The starting design was a 123-residue nanobody that sat with all three CDRs against a largely loop-built surface of adenosylcobinamide kinase from Eubacteriales. Every structure and binding outcome here was computed, and none was measured.

Target sequence: MIMIIGGAYQGKLAFAKKIYPDVTWADGAVCTEEELYSCEGIYHFHQYIERKIKEGEPIDDLAEELIRKNPELILITDEIGYGIVPVDRMEREYREQTGRVCTRLAAYSEKVYRVMCGIGQVIKEV

Starting nanobody: QVQLQESGGGLVQAGGSLRVSCAASGRILSSNASAWFRQAPGKEREFLAAMRLSGRTYYGDSVRGRFTISRDYAKNSVDLQLDGLRPEDTAVYYCAARLYGDDIDAEESWRYWGQGTQVTVSS

Backbone model:
């Protein structure tokens, strides 16, 4: 698994397409569960998690299922949890659950990039 | 449909070297993990090497230090360099692509397979 993380609008997808030009990308904002487990790459993964939380779907095993079913996934997500803690309960839950899922996936991933202003930095490599 | 095709098999003397190559129709090798396996007559399919899309490589214990997996960007192929060949390396060599299970050395973790290329090592 490869993770590409960074703040919103940092050019993560453009960076990913430059270094993995032959990868096809699913949109986490709209993709199905079947697409998540079969796609080569996904962007907006944080929005997939948000949708599942808002729909009341269980995500407790999402990281382990994704590792088991799509271990080669290239995953693009916004870094969630910086800045002021939200007052809204749903938004706090979203931040907490996104952080737990992404921490587990980063621990599994062989390579993690952080992208800032369109520039990717390798922050993990095994 | 995805088609993997191995090439570069043949007859070689013990202690010799051979390079086997895997090509695919389309982009499967440039957007997925790849592996090499082999199968000798009457034996189970044996894991040799894999390369993940990150560039990280993995080797089976029996071939570590003798075989080298690499990507040839000019040919758009995944190659296995076979050095220090022995008669027991005689087998059909198979290319695999797309890791979709969590055990990289298990044949059931790989989605696409070639038809194989015969490597024969004479004494």
């Amino acid at each position: 698994m490869i993770m590409i993380i960074g703040g919103a609008y940092q050019g993560k997808l453009a960076f990913a397409k430059k270094i993995y030009p032959d990868v096809t990308w699913a949109d986490g904002a709209v993709c199905t569960e079947e697409e998540l487990y079969s796609c080569e790459g996904i962007y907006h993964f944080h929005q997939y998690i948000e949708r599942k939380i808002k729909e009341g779907e269980p995500i407790d095993d999402l990281a382990e299922e994704l590792i088991r079913k799509n271990p080669e996934l290239i995953l693009i997500t916004d870094e969630i949890g910086y800045g002021i803690v939200p007052v809204d309960r749903m938004e706090r839950e979203y931040r907490e659950q996104t952080g737990r899922v992404c921490t587990r996936l980063a621990a599994y991933s062989e390579k993690v990039y952080r992208v800032m202003c369109g520039i990717g930095q390798v922050i993990k490599e095994v | 449909q995805v088609q993997l095709q191995e090439s570069g098999g043949g007859l070689v003397q013990a202690g010799g070297s051979l390079r086997v190559s895997c090509a695919a129709s389309g982009r499967i090798l440039s957007s997925n993990a790849s592996a090499w396996f082999r199968q000798a007559p009457g034996k189970e399919r044996e894991f040799l090497a894999a390369m993940r899309l990150s560039g990280r490589t993995y080797y089976g214990d029996s071939v570590r230090g003798r075989f080298t997996i690499s990507r040839d960007y000019a040919k758009n192929s995944v190659d296995l360099q076979l050095d220090g060949l022995r008669p027991e390396d005689t087998a059909v060599y198979y290319c695999a692509a797309r890791l979709y299970g969590d055990d990289i050395d298990a044949e059931e973790s790989w989605r696409y397979w070639g038809q194989g290329t015969q490597v024969t090592v004479s004494s």

Numbering runs sequentially along each chain, without an antibody scheme. In CDR1, R27, S30, S31 and N32 gathered around the target's acidic D22 and E40. In CDR2, R52 formed salt bridges with target E72 and E110, while L53 lay against target Y20 and I74. CDR3 reached the backbone of target S38 and C39 through R98, target P71 through L99, and target R68 through D102.

Per the model, L99->P in the first round probably impaired recognition of the target severely. The leucine had rested on target P71, and with proline the binder could not be placed reliably. Proline's shorter reach and restricted backbone may both have hurt CDR3.

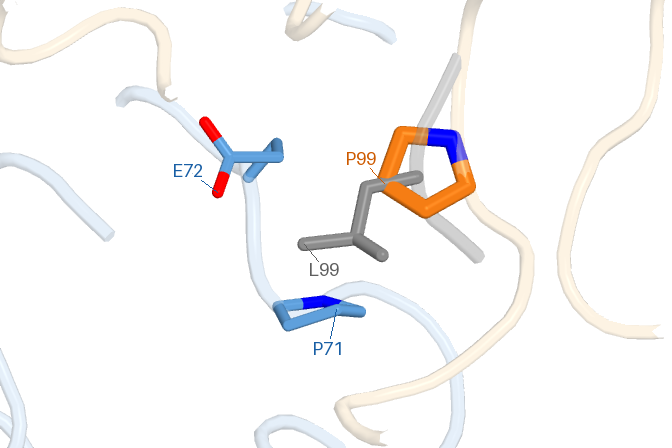
L99->P beside target P71 and E72, with the old side chain in gray, the new in orange and target residues in blue. Each close-up shows one of several predicted models, with close polar atoms joined by dashes; the discussion ignores those that don't recur across predictions.

In round two, R27->I left the nanobody an about equally good predicted binder, and it was not adopted. The arginine had hydrogen-bonded to the backbone of target D22 and paired with target E40, whereas isoleucine found no lasting contact. Binder S30 and S31 also lost packing, though a new salt bridge from binder R56 to target E110 may have compensated.

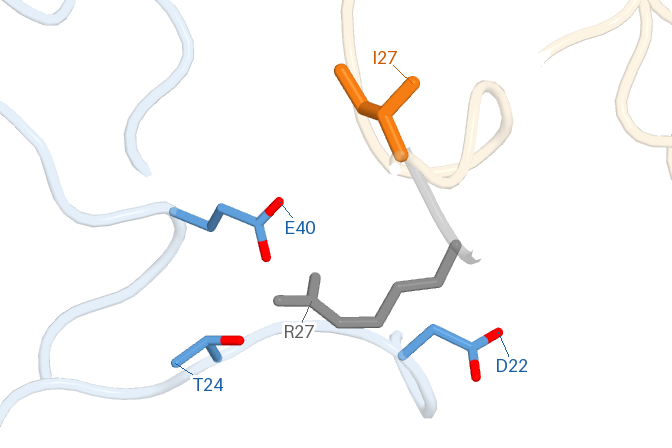
R27->I near target D22, T24 and E40.

In the S54->R variant of round three, the modelled bond with the target was far weaker than in the parent sequence. The serine had touched target I2 and hydrogen-bonded to target E110. No dependable complex emerged with arginine, perhaps because it was too bulky despite the nearby acids.

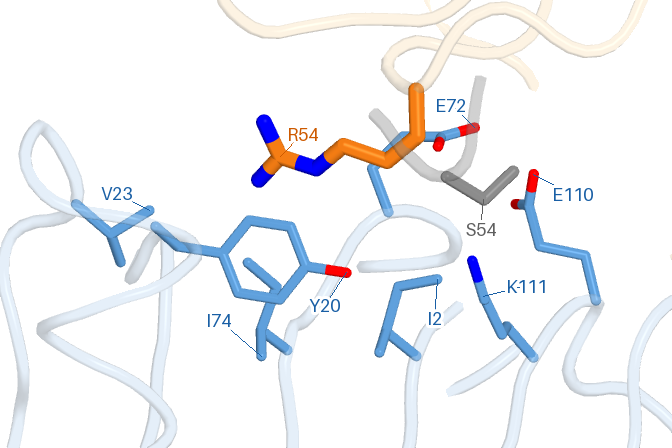
S54->R among target I2, I74, E110 and K111.

Round four's A33->P/Y100->F variant was predicted to bind far less tightly than the parent sequence. Binder A33 had sat against target E72, while Y100 only grazed target R68, K69 and P71. The variant had no clear docking position. Proline may have distorted CDR1, but neither substitution was tested alone.

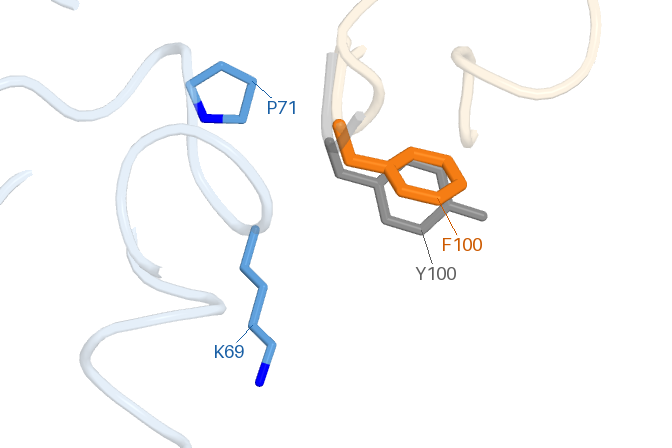
Y100->F beside target K69 and P71.

According to the structural model, N32->Y in round five sharply decreased binding. The asparagine had hydrogen-bonded to target E40, and tyrosine left the binder's placement uncertain. A broad, rigid ring probably fitted poorly at this acidic patch.

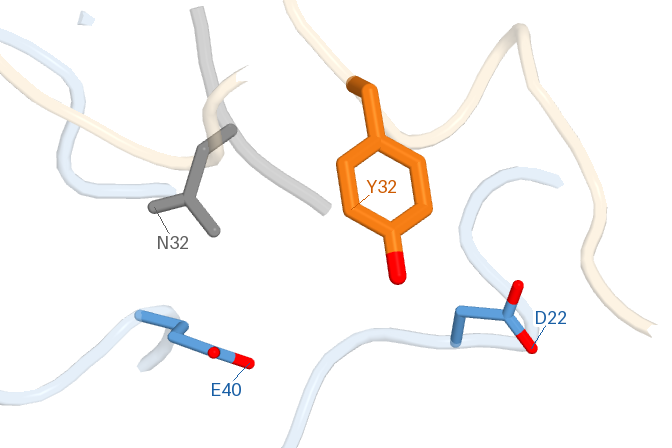
N32->Y near target D22 and E40.

Round six brought A33->S/R56->G, which, per the model, probably did great harm to recognition. Binder A33 and R56 had leaned on target E72 and V126 respectively, and the variant gave no trustworthy arrangement. Both pairs that altered A33 had fared badly, which suggested a preference for alanine without establishing one.

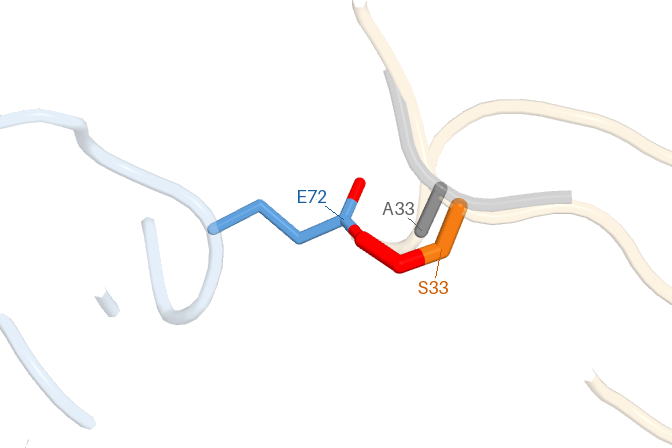
A33->S beside target E72.

Y100->T, in round seven, made the nanobody a stronger predicted binder and entered the parent sequence. Threonine skimmed target R68, K69 and P71 just as tyrosine had, so the contacts did not explain the gain. A small, beta-branched residue may have suited the shape of CDR3.

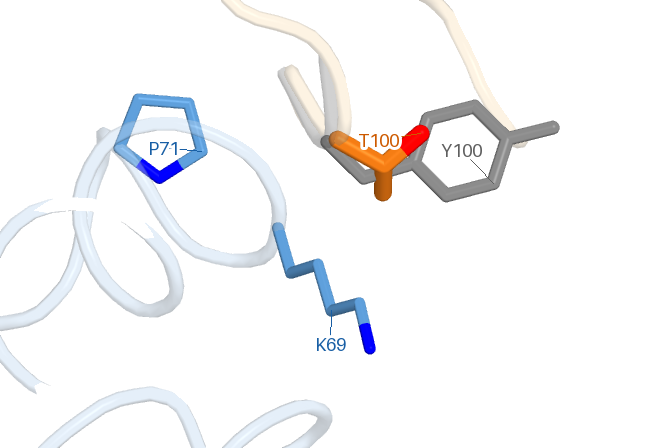
Y100->T beside target K69 and P71.

With R56->E/D102->G in round eight, computed binding was much weaker than in the parent sequence. Binder position 56 kept its contact with target V126 but lost target E110, and glycine at 102 brushed target R68 but no longer I67. Target E110 also lost a hydrogen bond from binder Y58, while gaining packing from binder S54. Repulsion between the glutamates was a plausible cause, as was a looser CDR3.

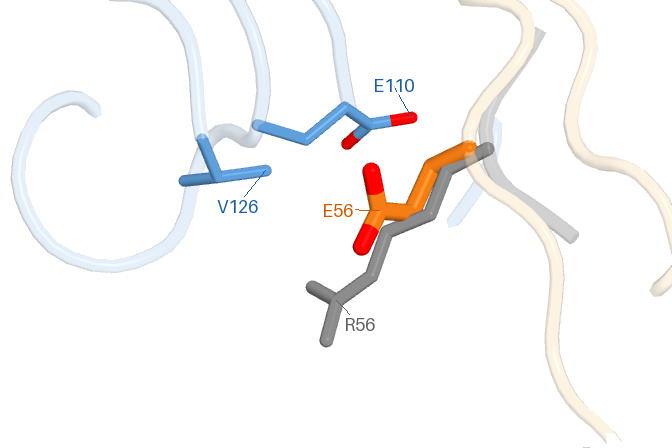
R56->E near target E110 and V126.

The Y58->L/D102->E variant of round nine bound more tightly than the parent sequence in the model, and both substitutions were carried forward. Leucine gave up the tyrosine's hydrogen bond to target E110, and binder R56 stopped packing there. The longer acid at 102 added a faint touch on target P71 to those on target I67 and R68. These changes offered no clear reason for the improvement.

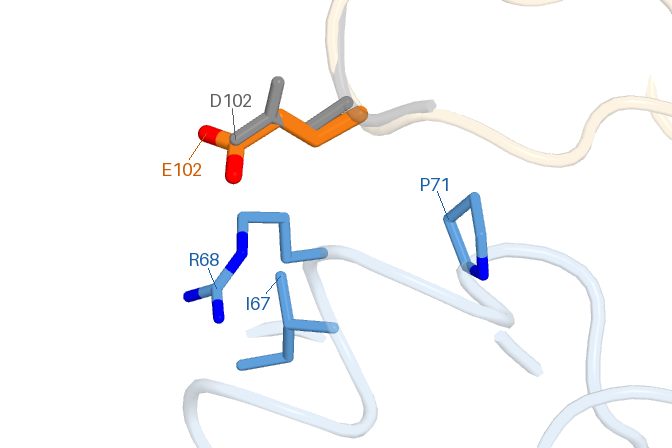
D102->E near target I67, R68 and P71.

According to the structural model, R27->I/N32->R increased binding in round ten, and the pair joined the parent sequence. Where N32 had offered a hydrogen bond to target E40, R32 formed salt bridges with both target D22 and E40 and bonded to the former's backbone. Binder positions 27, 30 and 31 gave up their hold on target D22, while binder I28 settled against target P21 and D22, adding a hydrogen bond from its own backbone. Since R27->I had been neutral earlier, the arginine between two acids was the likelier contributor, although the parent sequence had changed in between.

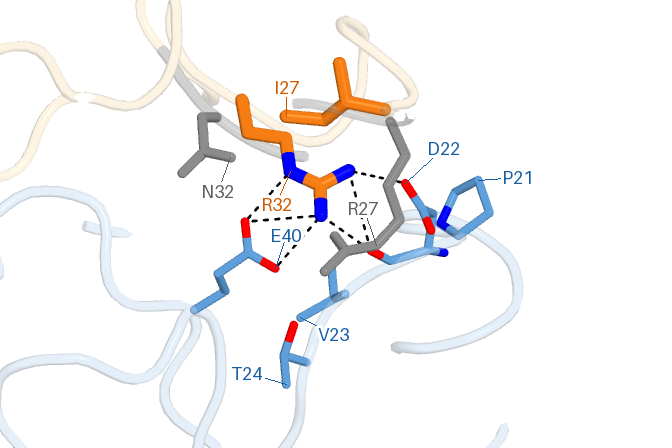
R27->I/N32->R with target P21, D22 and E40.

Per the model, G26->A in round eleven probably impaired recognition badly. The glycine had scarcely reached target D22, yet alanine left no convincing complex. Contacts did not account for this; CDR1 may have needed a backbone conformation that favors glycine.

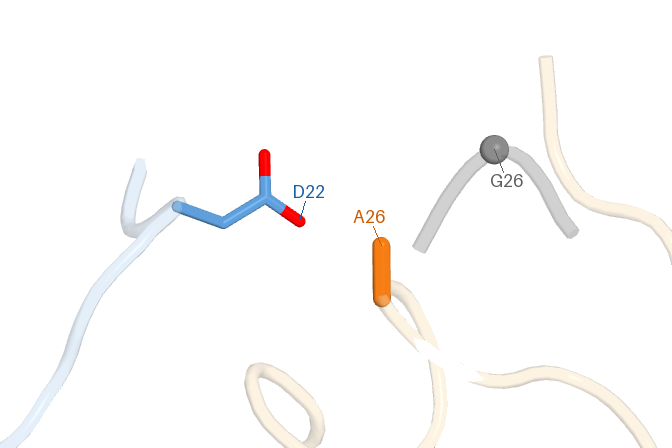
G26->A near target D22, with the variant laid onto the earlier design's pose.

In round twelve, L53->A left the nanobody a far weaker predicted binder. The leucine had nestled among target I2, Y20 and I74, with its backbone hydrogen-bonded to target E72. The alanine variant had no secure placement, probably because a methyl group could not cover this hydrophobic patch.

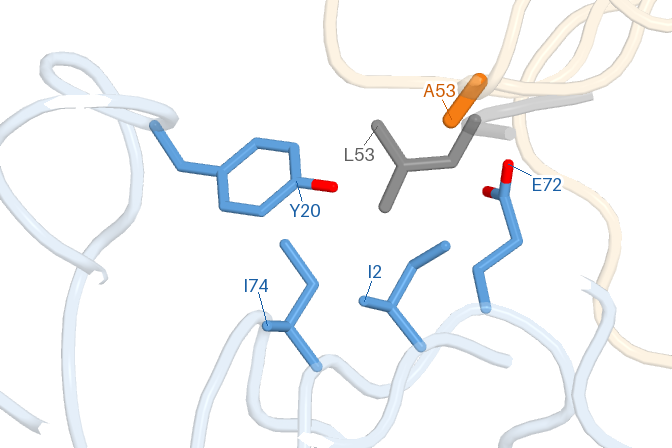
L53->A among target I2, Y20, E72 and I74.

In round thirteen's L53->R/E102->D variant, the expected bond with the target was much weaker than in the parent sequence. Arginine still lay on target I2 and I74 but lost target Y20 and the hydrogen bond to target E72. The shorter acid at 102 lost the packing and backbone hydrogen bond that E102 had by then formed with target R68. Binder S31 and R52 also lost hydrogen bonds, to target P21 and Y108 respectively, and either substitution could have contributed.

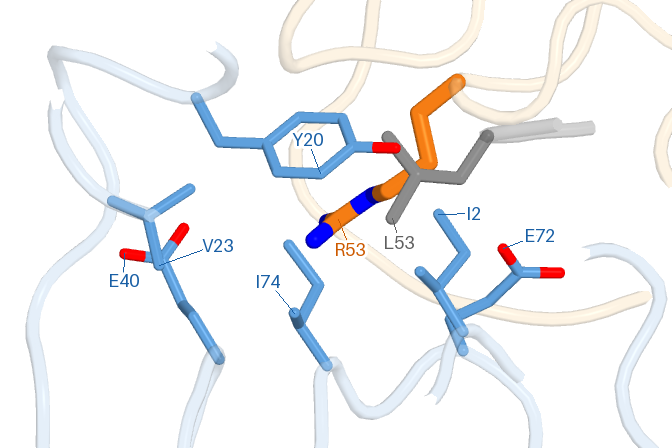
L53->R among target I2, Y20, E72 and I74.

The complex with I27->N, in round fourteen, was computed to hold far less tightly than that of the parent sequence. Asparagine hydrogen-bonded to the backbone of target D22, which isoleucine had only grazed, but binder I28 lost its grip on target P21 and D22. The new bond apparently cost a more useful arrangement next door.

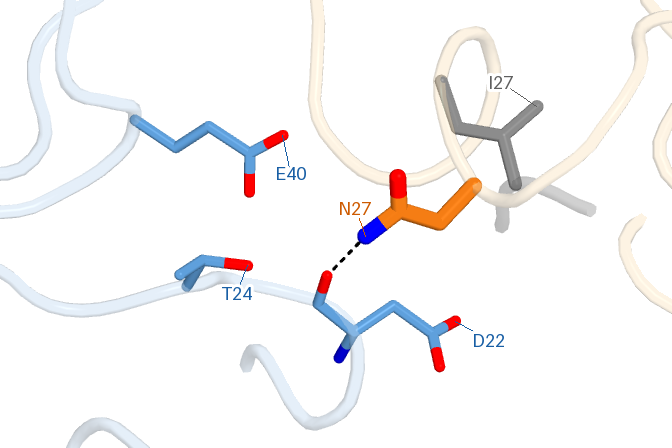
I27->N near target D22, T24 and E40.

According to the structural model, L53->R/T100->Y in round fifteen greatly decreased binding. Here arginine kept the leucine's contacts and added a salt bridge to target E40 and hydrogen bonds to the backbones of target E40 and E72. However, binder L99 and position 100 lost touch with target P71, and binder R32 no longer packed against target D22. Burying a charge on a hydrophobic patch may have been costly, though the pair also undid the helpful threonine.

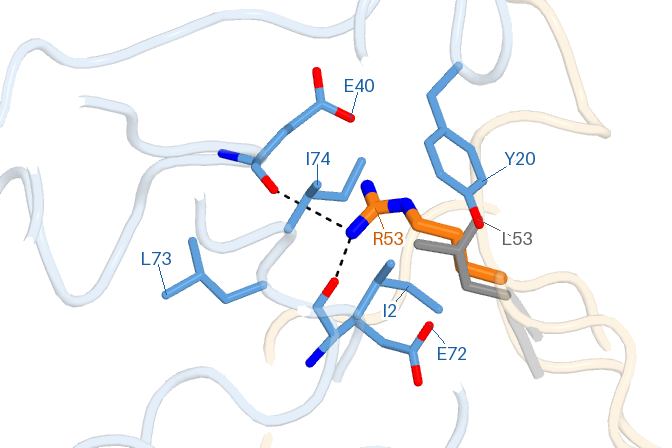
L53->R with target I2, Y20, E40, E72 and I74.

Round sixteen's L53->S, per the model, probably weakened recognition drastically. The binder could no longer be positioned with confidence. Like alanine, the small, polar serine presumably could not replace leucine against target I2, Y20 and I74.

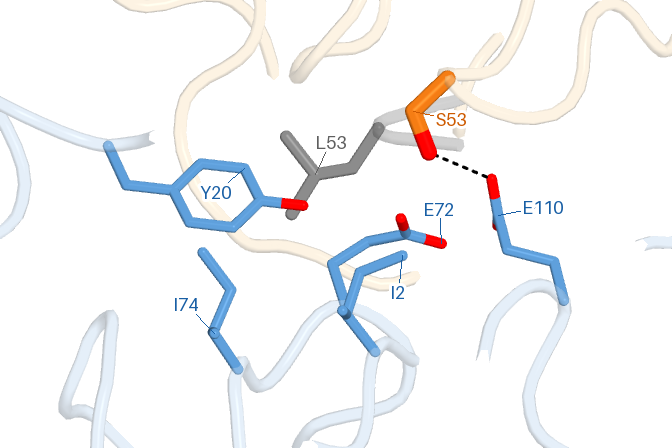
L53->S among target I2, Y20 and I74.

S31->R/R52->K, in round seventeen, made the nanobody a much weaker predicted binder. S31 had rested on target Y20 and bonded to the backbone of target P21, while R52 had linked target E72, E110 and Y108. No reliable binding mode remained. Arginine may have crowded position 31, or lysine may have lacked the spread of hydrogen-bond donors needed at 52.

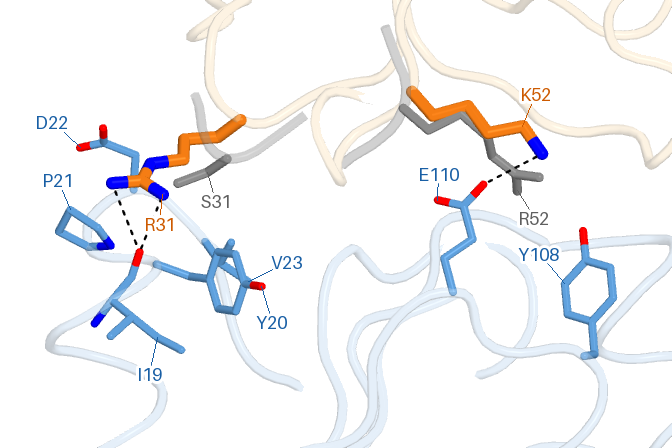
S31->R/R52->K with target Y20, P21, Y108 and E110.

In the S109->N variant of round eighteen, the modelled bond with the target was stronger than in the parent sequence, and the substitution was kept. Neither residue at this CDR3 position made a persistent target contact, and binder E102 lost its packing against target R68. The contacts therefore left the gain unexplained.

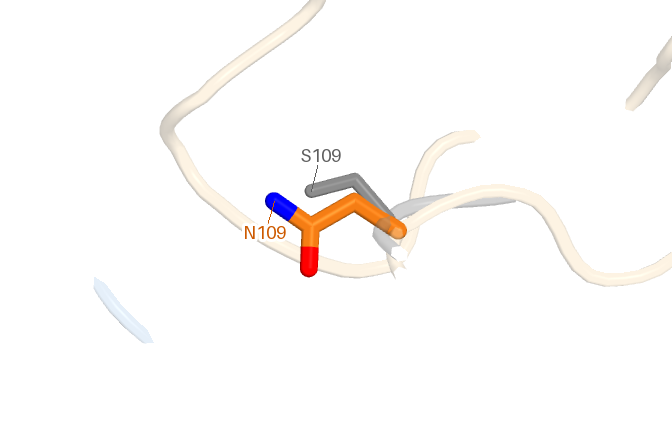
S109->N, with no target residue close enough to be drawn.

That variant was the best design overall. It carried R27->I/N32->R/Y58->L/Y100->T/D102->E/S109->N and was predicted to bind far better than the start, with a confidently modelled interface.

Final nanobody: QVQLQESGGGLVQAGGSLRVSCAASGIILSSRASAWFRQAPGKEREFLAAMRLSGRTLYGDSVRGRFTISRDYAKNSVDLQLDGLRPEDTAVYYCAARLTGEDIDAEENWRYWGQGTQVTVSS

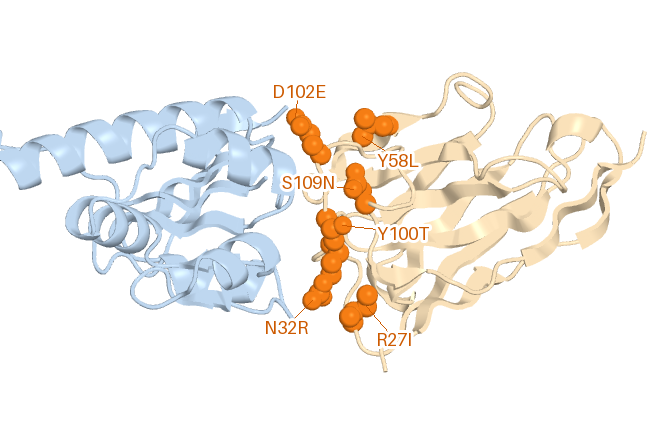
The whole final complex, with the target in pale blue, the binder in pale orange and side chains that differ from the start as orange spheres.

The predictions favored a hydrophobic anchor flanked by arginines facing the target's acids. Binder L53 covered target I2, Y20 and I74, and every variant that replaced it fared much worse. In the best design, binder R32 paired with target D22 and E40, R98 with target E40, R52 with target E72 and E110, and R56 with target E110. Aliphatic I28 and L99 lay on target P21 and P71 respectively, while binder positions 31, 33 and 54 stayed small. At the binder's edge, the model preferred glycine to alanine at 26, isoleucine to asparagine at 27, threonine to tyrosine at 100 and asparagine to serine at 109.

The predictions disfavored a small residue at binder position 53, arginine at 54, tyrosine at 32 and proline at 99. Arginine at 53, an acid at 56 and changes to S31, A33 or R52 also looked risky, though they appeared only in paired substitutions. Extra polar contacts did not improve predicted binding in themselves, and were best judged alongside the packing their neighbors kept or lost.